# Side-chain swaps in a minibinder for a RelE/ParE family toxin

The starting design was a 91-residue minibinder, modelled against a strand and a neighbouring helix of its target, a Lachnospiraceae RelE/ParE family toxin from a type II toxin-antitoxin system. Every structure and binding outcome here was computed, and nothing was measured.

Target sequence: MFGGNAALATSLFARINAMQQASVIKDIVMMPTFHFHKLSGNMDGFFAIDVKTRRDLWRIIIQPLDENEEPYDPCNIDEIAGVVRIVEVKEVSKHYE

Starting binder: MIVKLGSLISDLKFAFPVKESDGEELNSVILIPEDGKLNVEFIKKNGSIAEKYQIDANSIKFKESEDGVEMITSKFLFKIEDDEITVKRLN

Structure prediction before any mutation:
Amino acid sequence: MFGGNAALATSLFARINAMQQASVIKDIVMMPTFHFHKLSGNMDGFFAIDVKTRRDLWRIIIQPLDENEEPYDPCNIDEIAGVVRIVEVKEVSKHYE
Amino acid sequence: MIVKLGSLISDLKFAFPVKESDGEELNSVILIPEDGKLNVEFIKKNGSIAEKYQIDANSIKFKESEDGVEMITSKFLFKIEDDEITVKRLN
């Protein structure tokens, strides 16, 4: 799916690896270059970070999961960021405006 | 953290052309993340697979530099810069 752009692939891999190395999701929330932000509407409970390339609008859509690998409900990131140790990457998509 | 790859991206593969490797000359390295693991395939110049490895993702040490990213595993040092990969065998 995401194959031909080596620069984008390198950046996506680095983001996935950074999340694997992080202790809790708060470490990702606090990375300014990731532009971690909450999604709204029918995407409540989901968050996005940038796939860092020079000109793209690519985003990594992630969902925090609890110890049973289930979504938080309610999902208040300010309250859980220090304890979330599992995330699911739901999709990698280009976000147009 | 544990990073689960959902069904929409379960086929993620990161293919890097090889800039330099010790030992056999390689064309590319394919990195395939999974839950808790990293699969590594070394591709020969003729396009065939030279070697396959599976590495515990939690054992990988990630080191950033101004020029790129280094990944240190038990068997390999990978350096990814300028969208190319350098492979060094550690033993």

The binder's first strand paired with the target's strand through backbone hydrogen bonds to Arg85, Val87 and Val89. Beside this pairing, binder Phe14, Met71 and Ile80 gathered around Phe13 on the target's helix. This design served as the first running best.

## Mutant 1: M1E

The predicted binding outlook for M1E was strongly negative. Binder Met1 had nestled among target Met19, Ala22, Val24, Ile25, Arg85 and Val87. With glutamate, no reliable pose emerged, plausibly because a charge is costly to bury in such largely nonpolar surroundings.

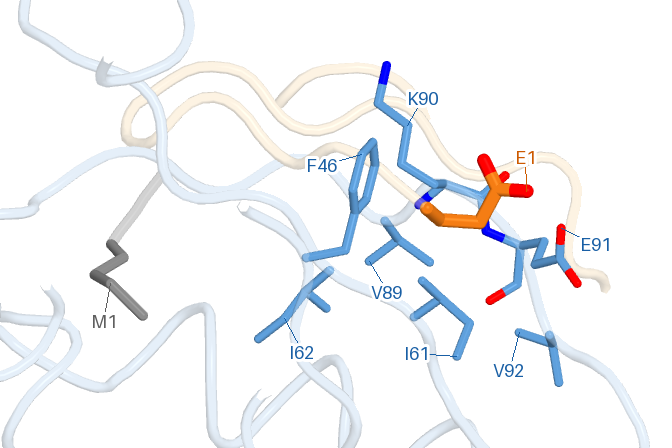
M1E overlaid on the earlier pose, with the old side chain gray, the new one orange and target residues, including Phe46, Ile61 and Val89, blue. These views use one predicted model apiece and draw its polar contacts as dashes; only those that persist from model to model count as bonds in the text.

## Mutant 2: F14L

The computed effect of F14L was unfavorable for binding. Binder Phe14 had rested against target Ala9, Leu12 and Phe13, whereas the mutant could not be placed with confidence. Leucine is also hydrophobic, but may have covered this helical patch less well than a broad ring.

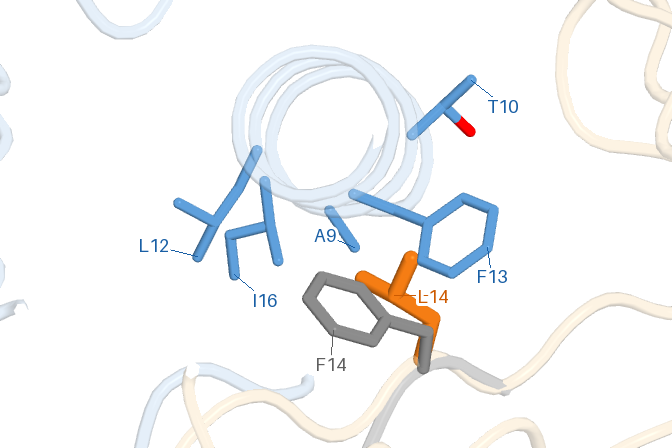
F14L overlaid on the earlier pose, near target Ala9, Leu12 and Phe13.

## Mutant 3: M71S

The verdict on M71S was reduced predicted binding. Binder Met71 had touched target Phe13, and serine left the pose uncertain. A short polar side chain probably could not replace methionine's flexible, nonpolar reach toward that ring.

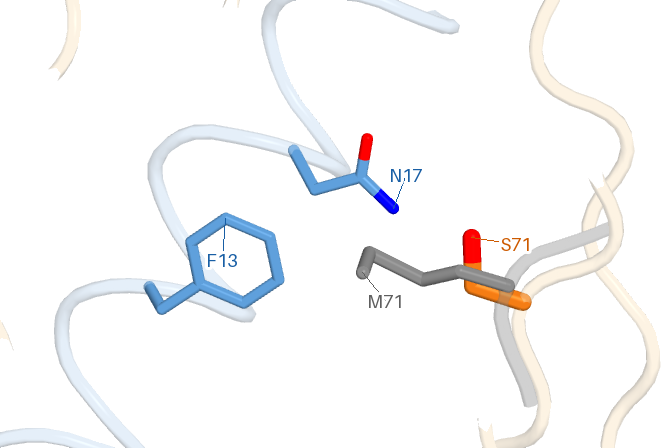
M71S overlaid on the earlier pose, near target Phe13 and Asn17.

## Mutant 4: M1Y and L31Y

The M1Y and L31Y mutant, set against the running best, was predicted to be a weaker binder. No dependable pose was found. Tyrosine may have fitted poorly where binder Met1 sat, or crowded target Phe13, which binder Leu31 had only grazed. The two effects could not be separated.

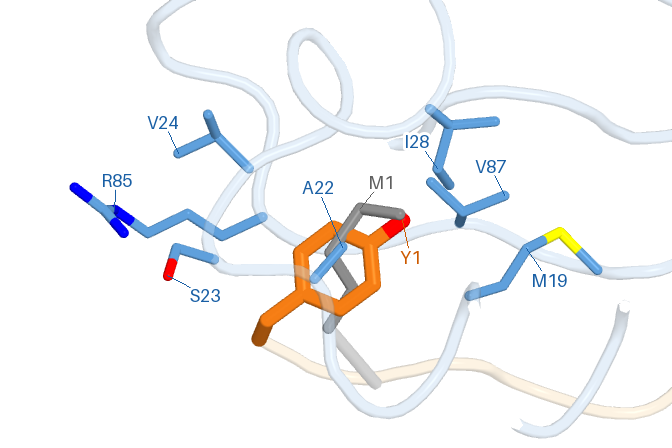
M1Y beside target Met19, Ala22, Val24 and Val87.

## Mutant 5: M1S

For M1S, the modelled binding outlook was strongly negative. Binder Met1 had made backbone hydrogen bonds with target Met19, Gln20 and Ala22. Serine could in principle make these too, so the unresolved pose suggested that methionine's side-chain packing mattered in its own right.

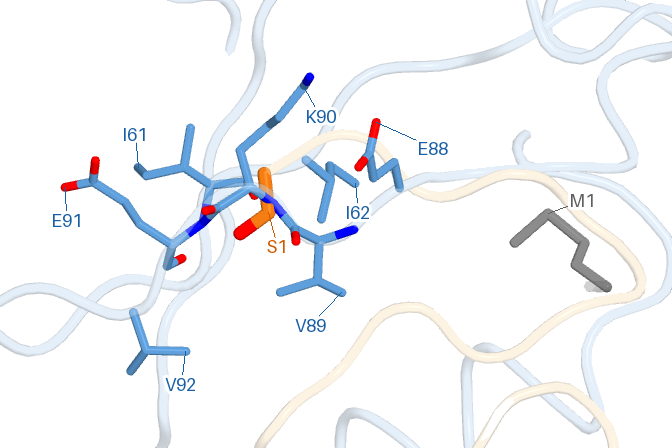
M1S overlaid on the earlier pose, with target Ile61, Ile62 and Val89.

## Mutant 6: M1T

M1T had an unfavorable predicted effect on binding. Its placement was uncertain, though the setback was smaller than with serine or glutamate. Threonine's methyl group may have preserved a little of the nonpolar character that suited target Met19 and Val87.

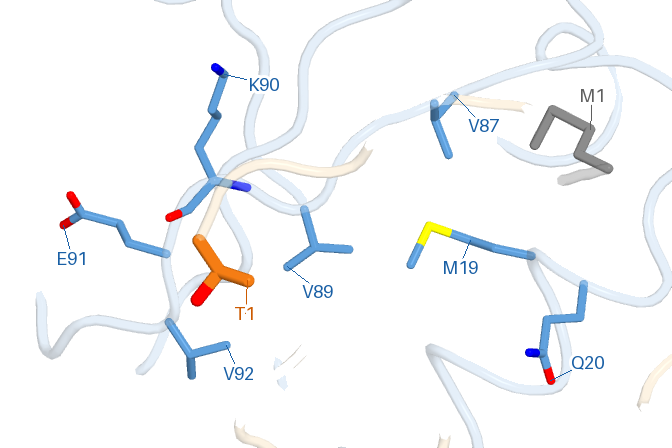
M1T overlaid on the earlier pose, with target Met19, Gln20 and Val87.

## Mutant 7: F14M and F62V

The computed verdict on F14M with F62V was reduced binding. Both binder rings had lain on the target's helix, Phe14 around Phe13 and Phe62 against Asn17, and the mutant had no trustworthy pose. Lost aromatic surface was a plausible cause, with neither swap individually to blame on this evidence.

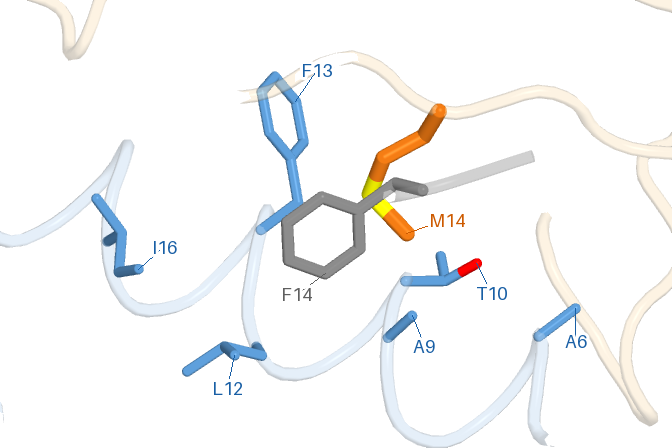
F14M beside target Ala9, Leu12, Phe13 and Ile16.

## Mutant 8: V3M and K13Q

With V3M and K13Q, the design was predicted to bind far more weakly than the running best. Binder Val3 had fitted against target Met19, Gln20 and Val87, while binder Lys13 had no lasting partner. No clear pose emerged. Methionine may have crowded the paired strands, although K13Q could also have contributed.

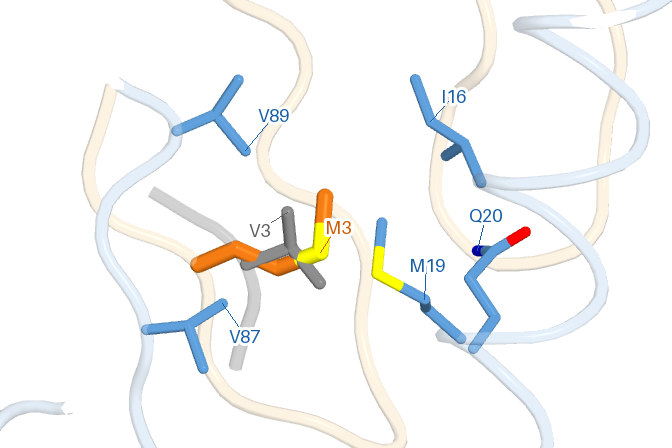
V3M beside target Met19, Gln20 and Val87.

## Mutant 9: K4F

The predicted outlook for K4F binding was negative. Binder Lys4 had formed a salt bridge with target Glu69 and lain along Ile86 and Glu88. Phenylalanine offers acidic neighbours no complementary charge, which may explain why the mutant lacked a convincing pose.

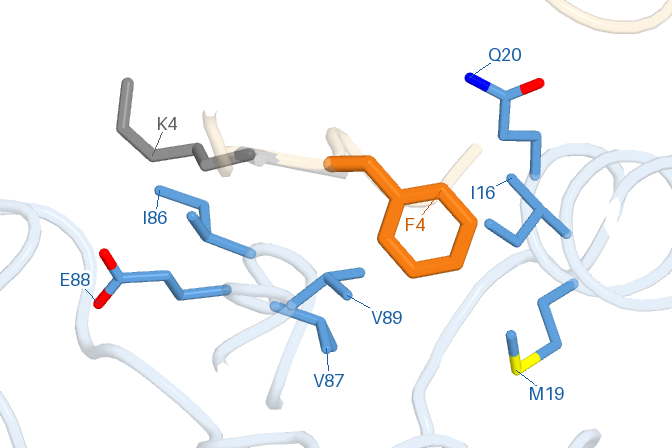
K4F beside target Ile86, Val87, Glu88 and Val89.

## Mutant 10: V3A and E24L

The modelled effect of V3A with E24L was favorable for binding. Binder Ala3 only brushed target Met19, Gln20 and Val87, where valine had packed, and binder position 24 had no persistent contact before or after. Elsewhere, binder Pro33 reached target Ile16 and binder Glu64 formed a salt bridge with target Arg15, while binder Met1 lost its backbone bond to target Met19.

A smaller residue at position 3 may have let the binder settle differently, consistent with mutant 8, but neither swap was tested alone. Both were carried forward in the new running best.

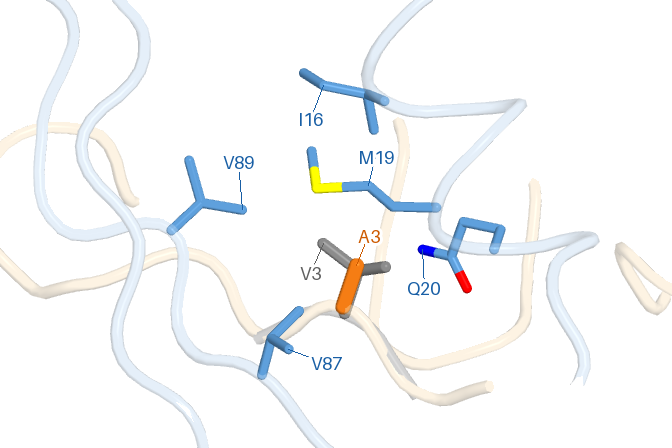
V3A beside target Met19, Gln20 and Val87.

## Mutant 11: E64N

The verdict on E64N was reduced binding in the prediction. Neutral asparagine gave up the salt bridge to target Arg15 and lay against target Ala14 and Asn17. Binder Phe14 and Pro33 also lost target Ile16, and new contacts with target Asn5 and Trp58 apparently did not compensate.

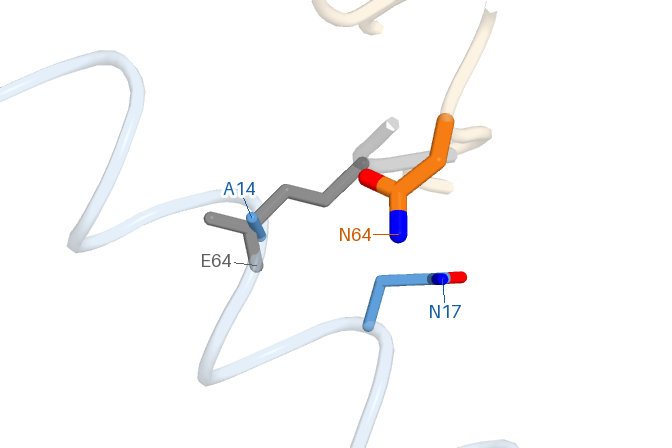
E64N near target Ala14 and Asn17, with the old binder overlaid on the new pose.

## Mutant 12: I9S

Compared with the running best, I9S was expected to make a far weaker binder. Binder Ile9 had leaned from a loop onto target Val89, and serine left no well-defined pose. That nonpolar contact may have helped secure the loop to the target's strand.

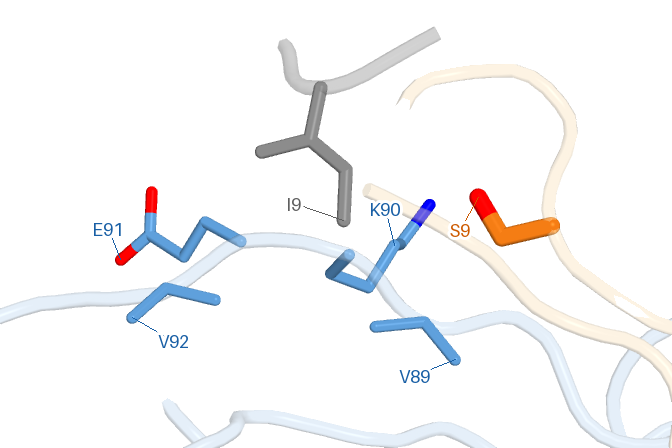
I9S overlaid on the earlier pose, near target Val89 through Val92.

## Mutant 13: K13E

The computed binding outlook for K13E was negative. Lysine had held no stable contact, and glutamate merely skimmed target Phe2. Binder Phe16 gained target Ala6, but packing on target Ile16 and a hydrogen bond to target Gln20 were lost. The local contacts did not explain these wider changes.

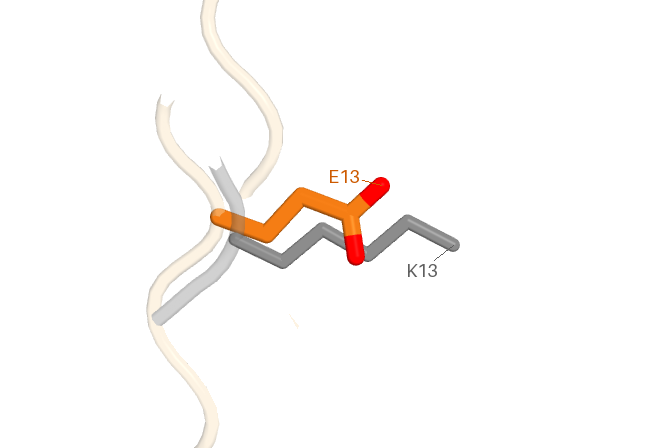
K13E with the old binder overlaid on the new pose and no target residue near enough to draw.

## Mutant 14: P33F

The predicted effect of P33F was favorable for binding. Binder Pro33 had touched target Phe13 and Ile16, while phenylalanine kept only Phe13, and the pose shifted. Binder Leu5 now met target Ile16, which binder Phe14 released, and binder Ser7 hydrogen-bonded to target Glu88. Binder Gly6 and Ile9 lost their contacts with target Val89.

Phenylalanine may have helped by offering an aromatic partner to target Phe13, or by suiting a strand better than proline, which lacks a backbone NH. The mutant became the running best.

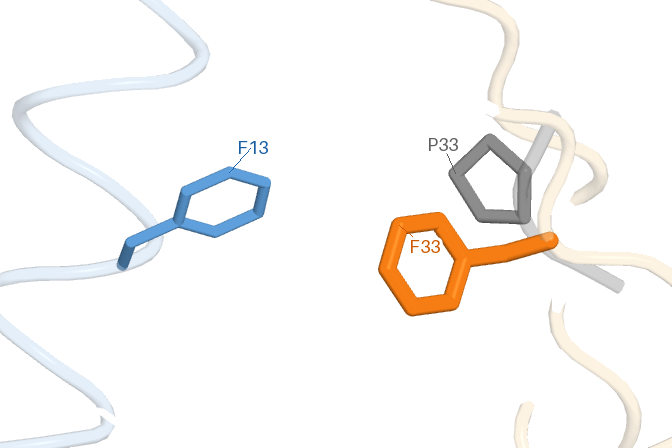
P33F near target Phe13, with the old binder overlaid on the new pose.

## Mutant 15: I80Y

The modelled verdict on I80Y was greatly reduced binding. Binder Ile80 had pressed against target Phe13, whereas tyrosine only glanced off target Thr10. Binder Leu5, Phe33 and Val69 also lost contacts along the target's helix, suggesting that the larger, hydroxyl-bearing ring disturbed the surrounding fit.

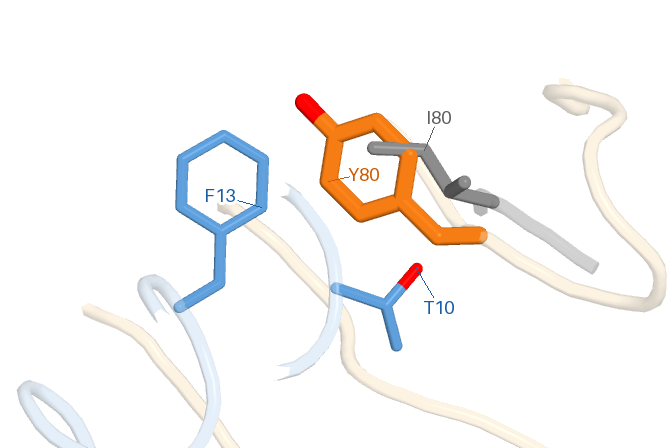
I80Y beside target Thr10 and Phe13.

## Mutant 16: L5I

Set against the running best, L5I was a weaker predicted binder. Isoleucine kept leucine's contact with target Val89 but lost target Ile16. Binder Gly6 regained its backbone bond, while binder Ser7 and Leu8 let go of target Glu88 and Glu91, respectively. Branching nearer the backbone probably made it harder to span strand and helix.

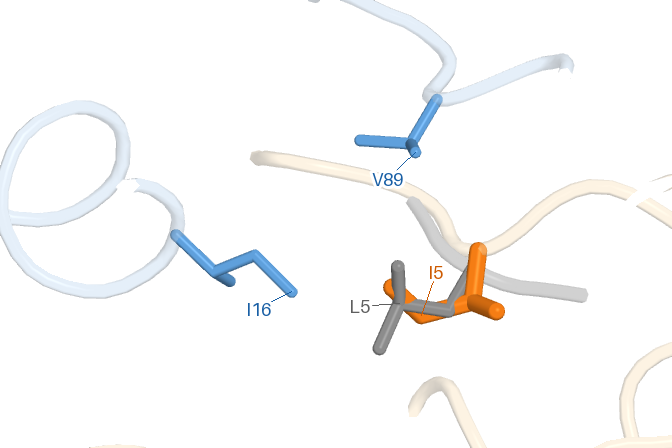
L5I beside target Ile16 and Val89.

## Mutant 17: L8F and F62Q

For L8F with F62Q, the predicted binding outlook was strongly negative. Binder Leu8 had covered target Val89 and Glu91, and binder Phe62 had spread across target Phe13, Ile16 and Asn17. The mutant could not be reliably positioned. Extra bulk in the loop, a polar group on the helix, or both could have been responsible.

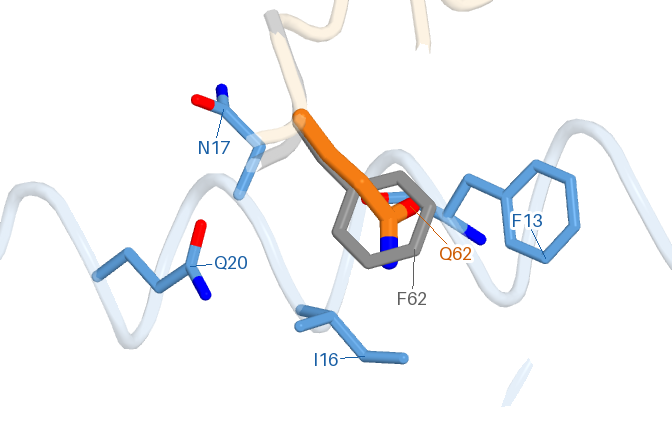
F62Q overlaid on the earlier pose, near target Phe13, Ile16, Asn17 and Gln20.

## Mutant 18: K4R

The computed effect of K4R was favorable for binding. Arginine retained lysine's salt bridge to target Glu69 and backbone bonds to Val87 and Val89, gave up packing on Ile86, and added a salt bridge to Glu88. Its broad guanidinium group probably served these acidic neighbours better. Binder Ala3 also engaged target Met19 and Gln20, and the swap was kept.

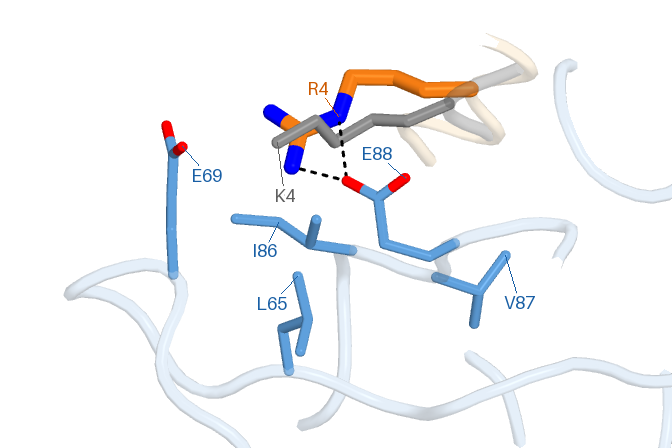
K4R beside target Glu69, Ile86 and Glu88.

## What the target wants from a binder

Mutant 18 was the overall best. Carrying V3A, K4R, E24L and P33F, it had a confidently modelled interface and was predicted to bind far better than the start.

Final binder: MIARLGSLISDLKFAFPVKESDGLELNSVILIFEDGKLNVEFIKKNGSIAEKYQIDANSIKFKESEDGVEMITSKFLFKIEDDEITVKRLN

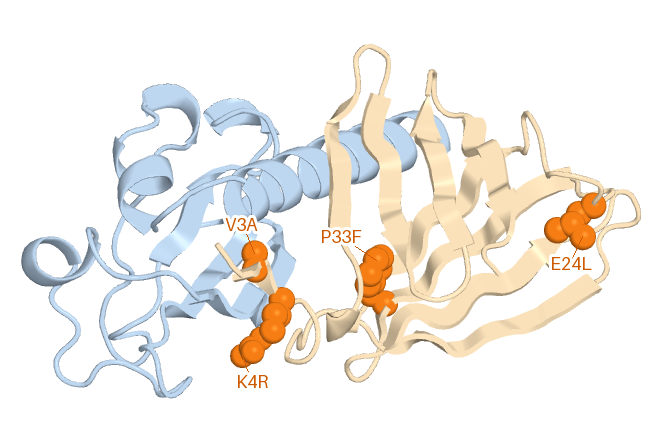
The whole final complex, with the target pale blue, the binder pale orange and side chains that differ from the start as orange spheres.

Along the target's strand, the predictions favored backbone pairing supported by methionine at binder position 1 and arginine at position 4, facing target Glu69 and Glu88. They also favored leucine at position 5, spanning target Ile16 and Val89, and isoleucine over serine at position 9. A small residue at position 3 looked useful, though alanine was only tested alongside E24L.

On the target's helix, they favored a fitted hydrophobic surface around Phe13, with phenylalanine at binder positions 14 and 33 and isoleucine at 80. Binder Phe62 belonged to this surface too, although it was only ever changed in double mutants. In earlier poses, binder Met71 was preferred to serine and Glu64 to asparagine.

The predictions argued against replacing binder Met1, putting small polar groups at nonpolar contacts, removing the positive charge at position 4 or reversing it at 13. Shape seemed to matter as much as chemical class: near target Phe13, a new ring was favored at binder position 33 and strongly disfavored at 80.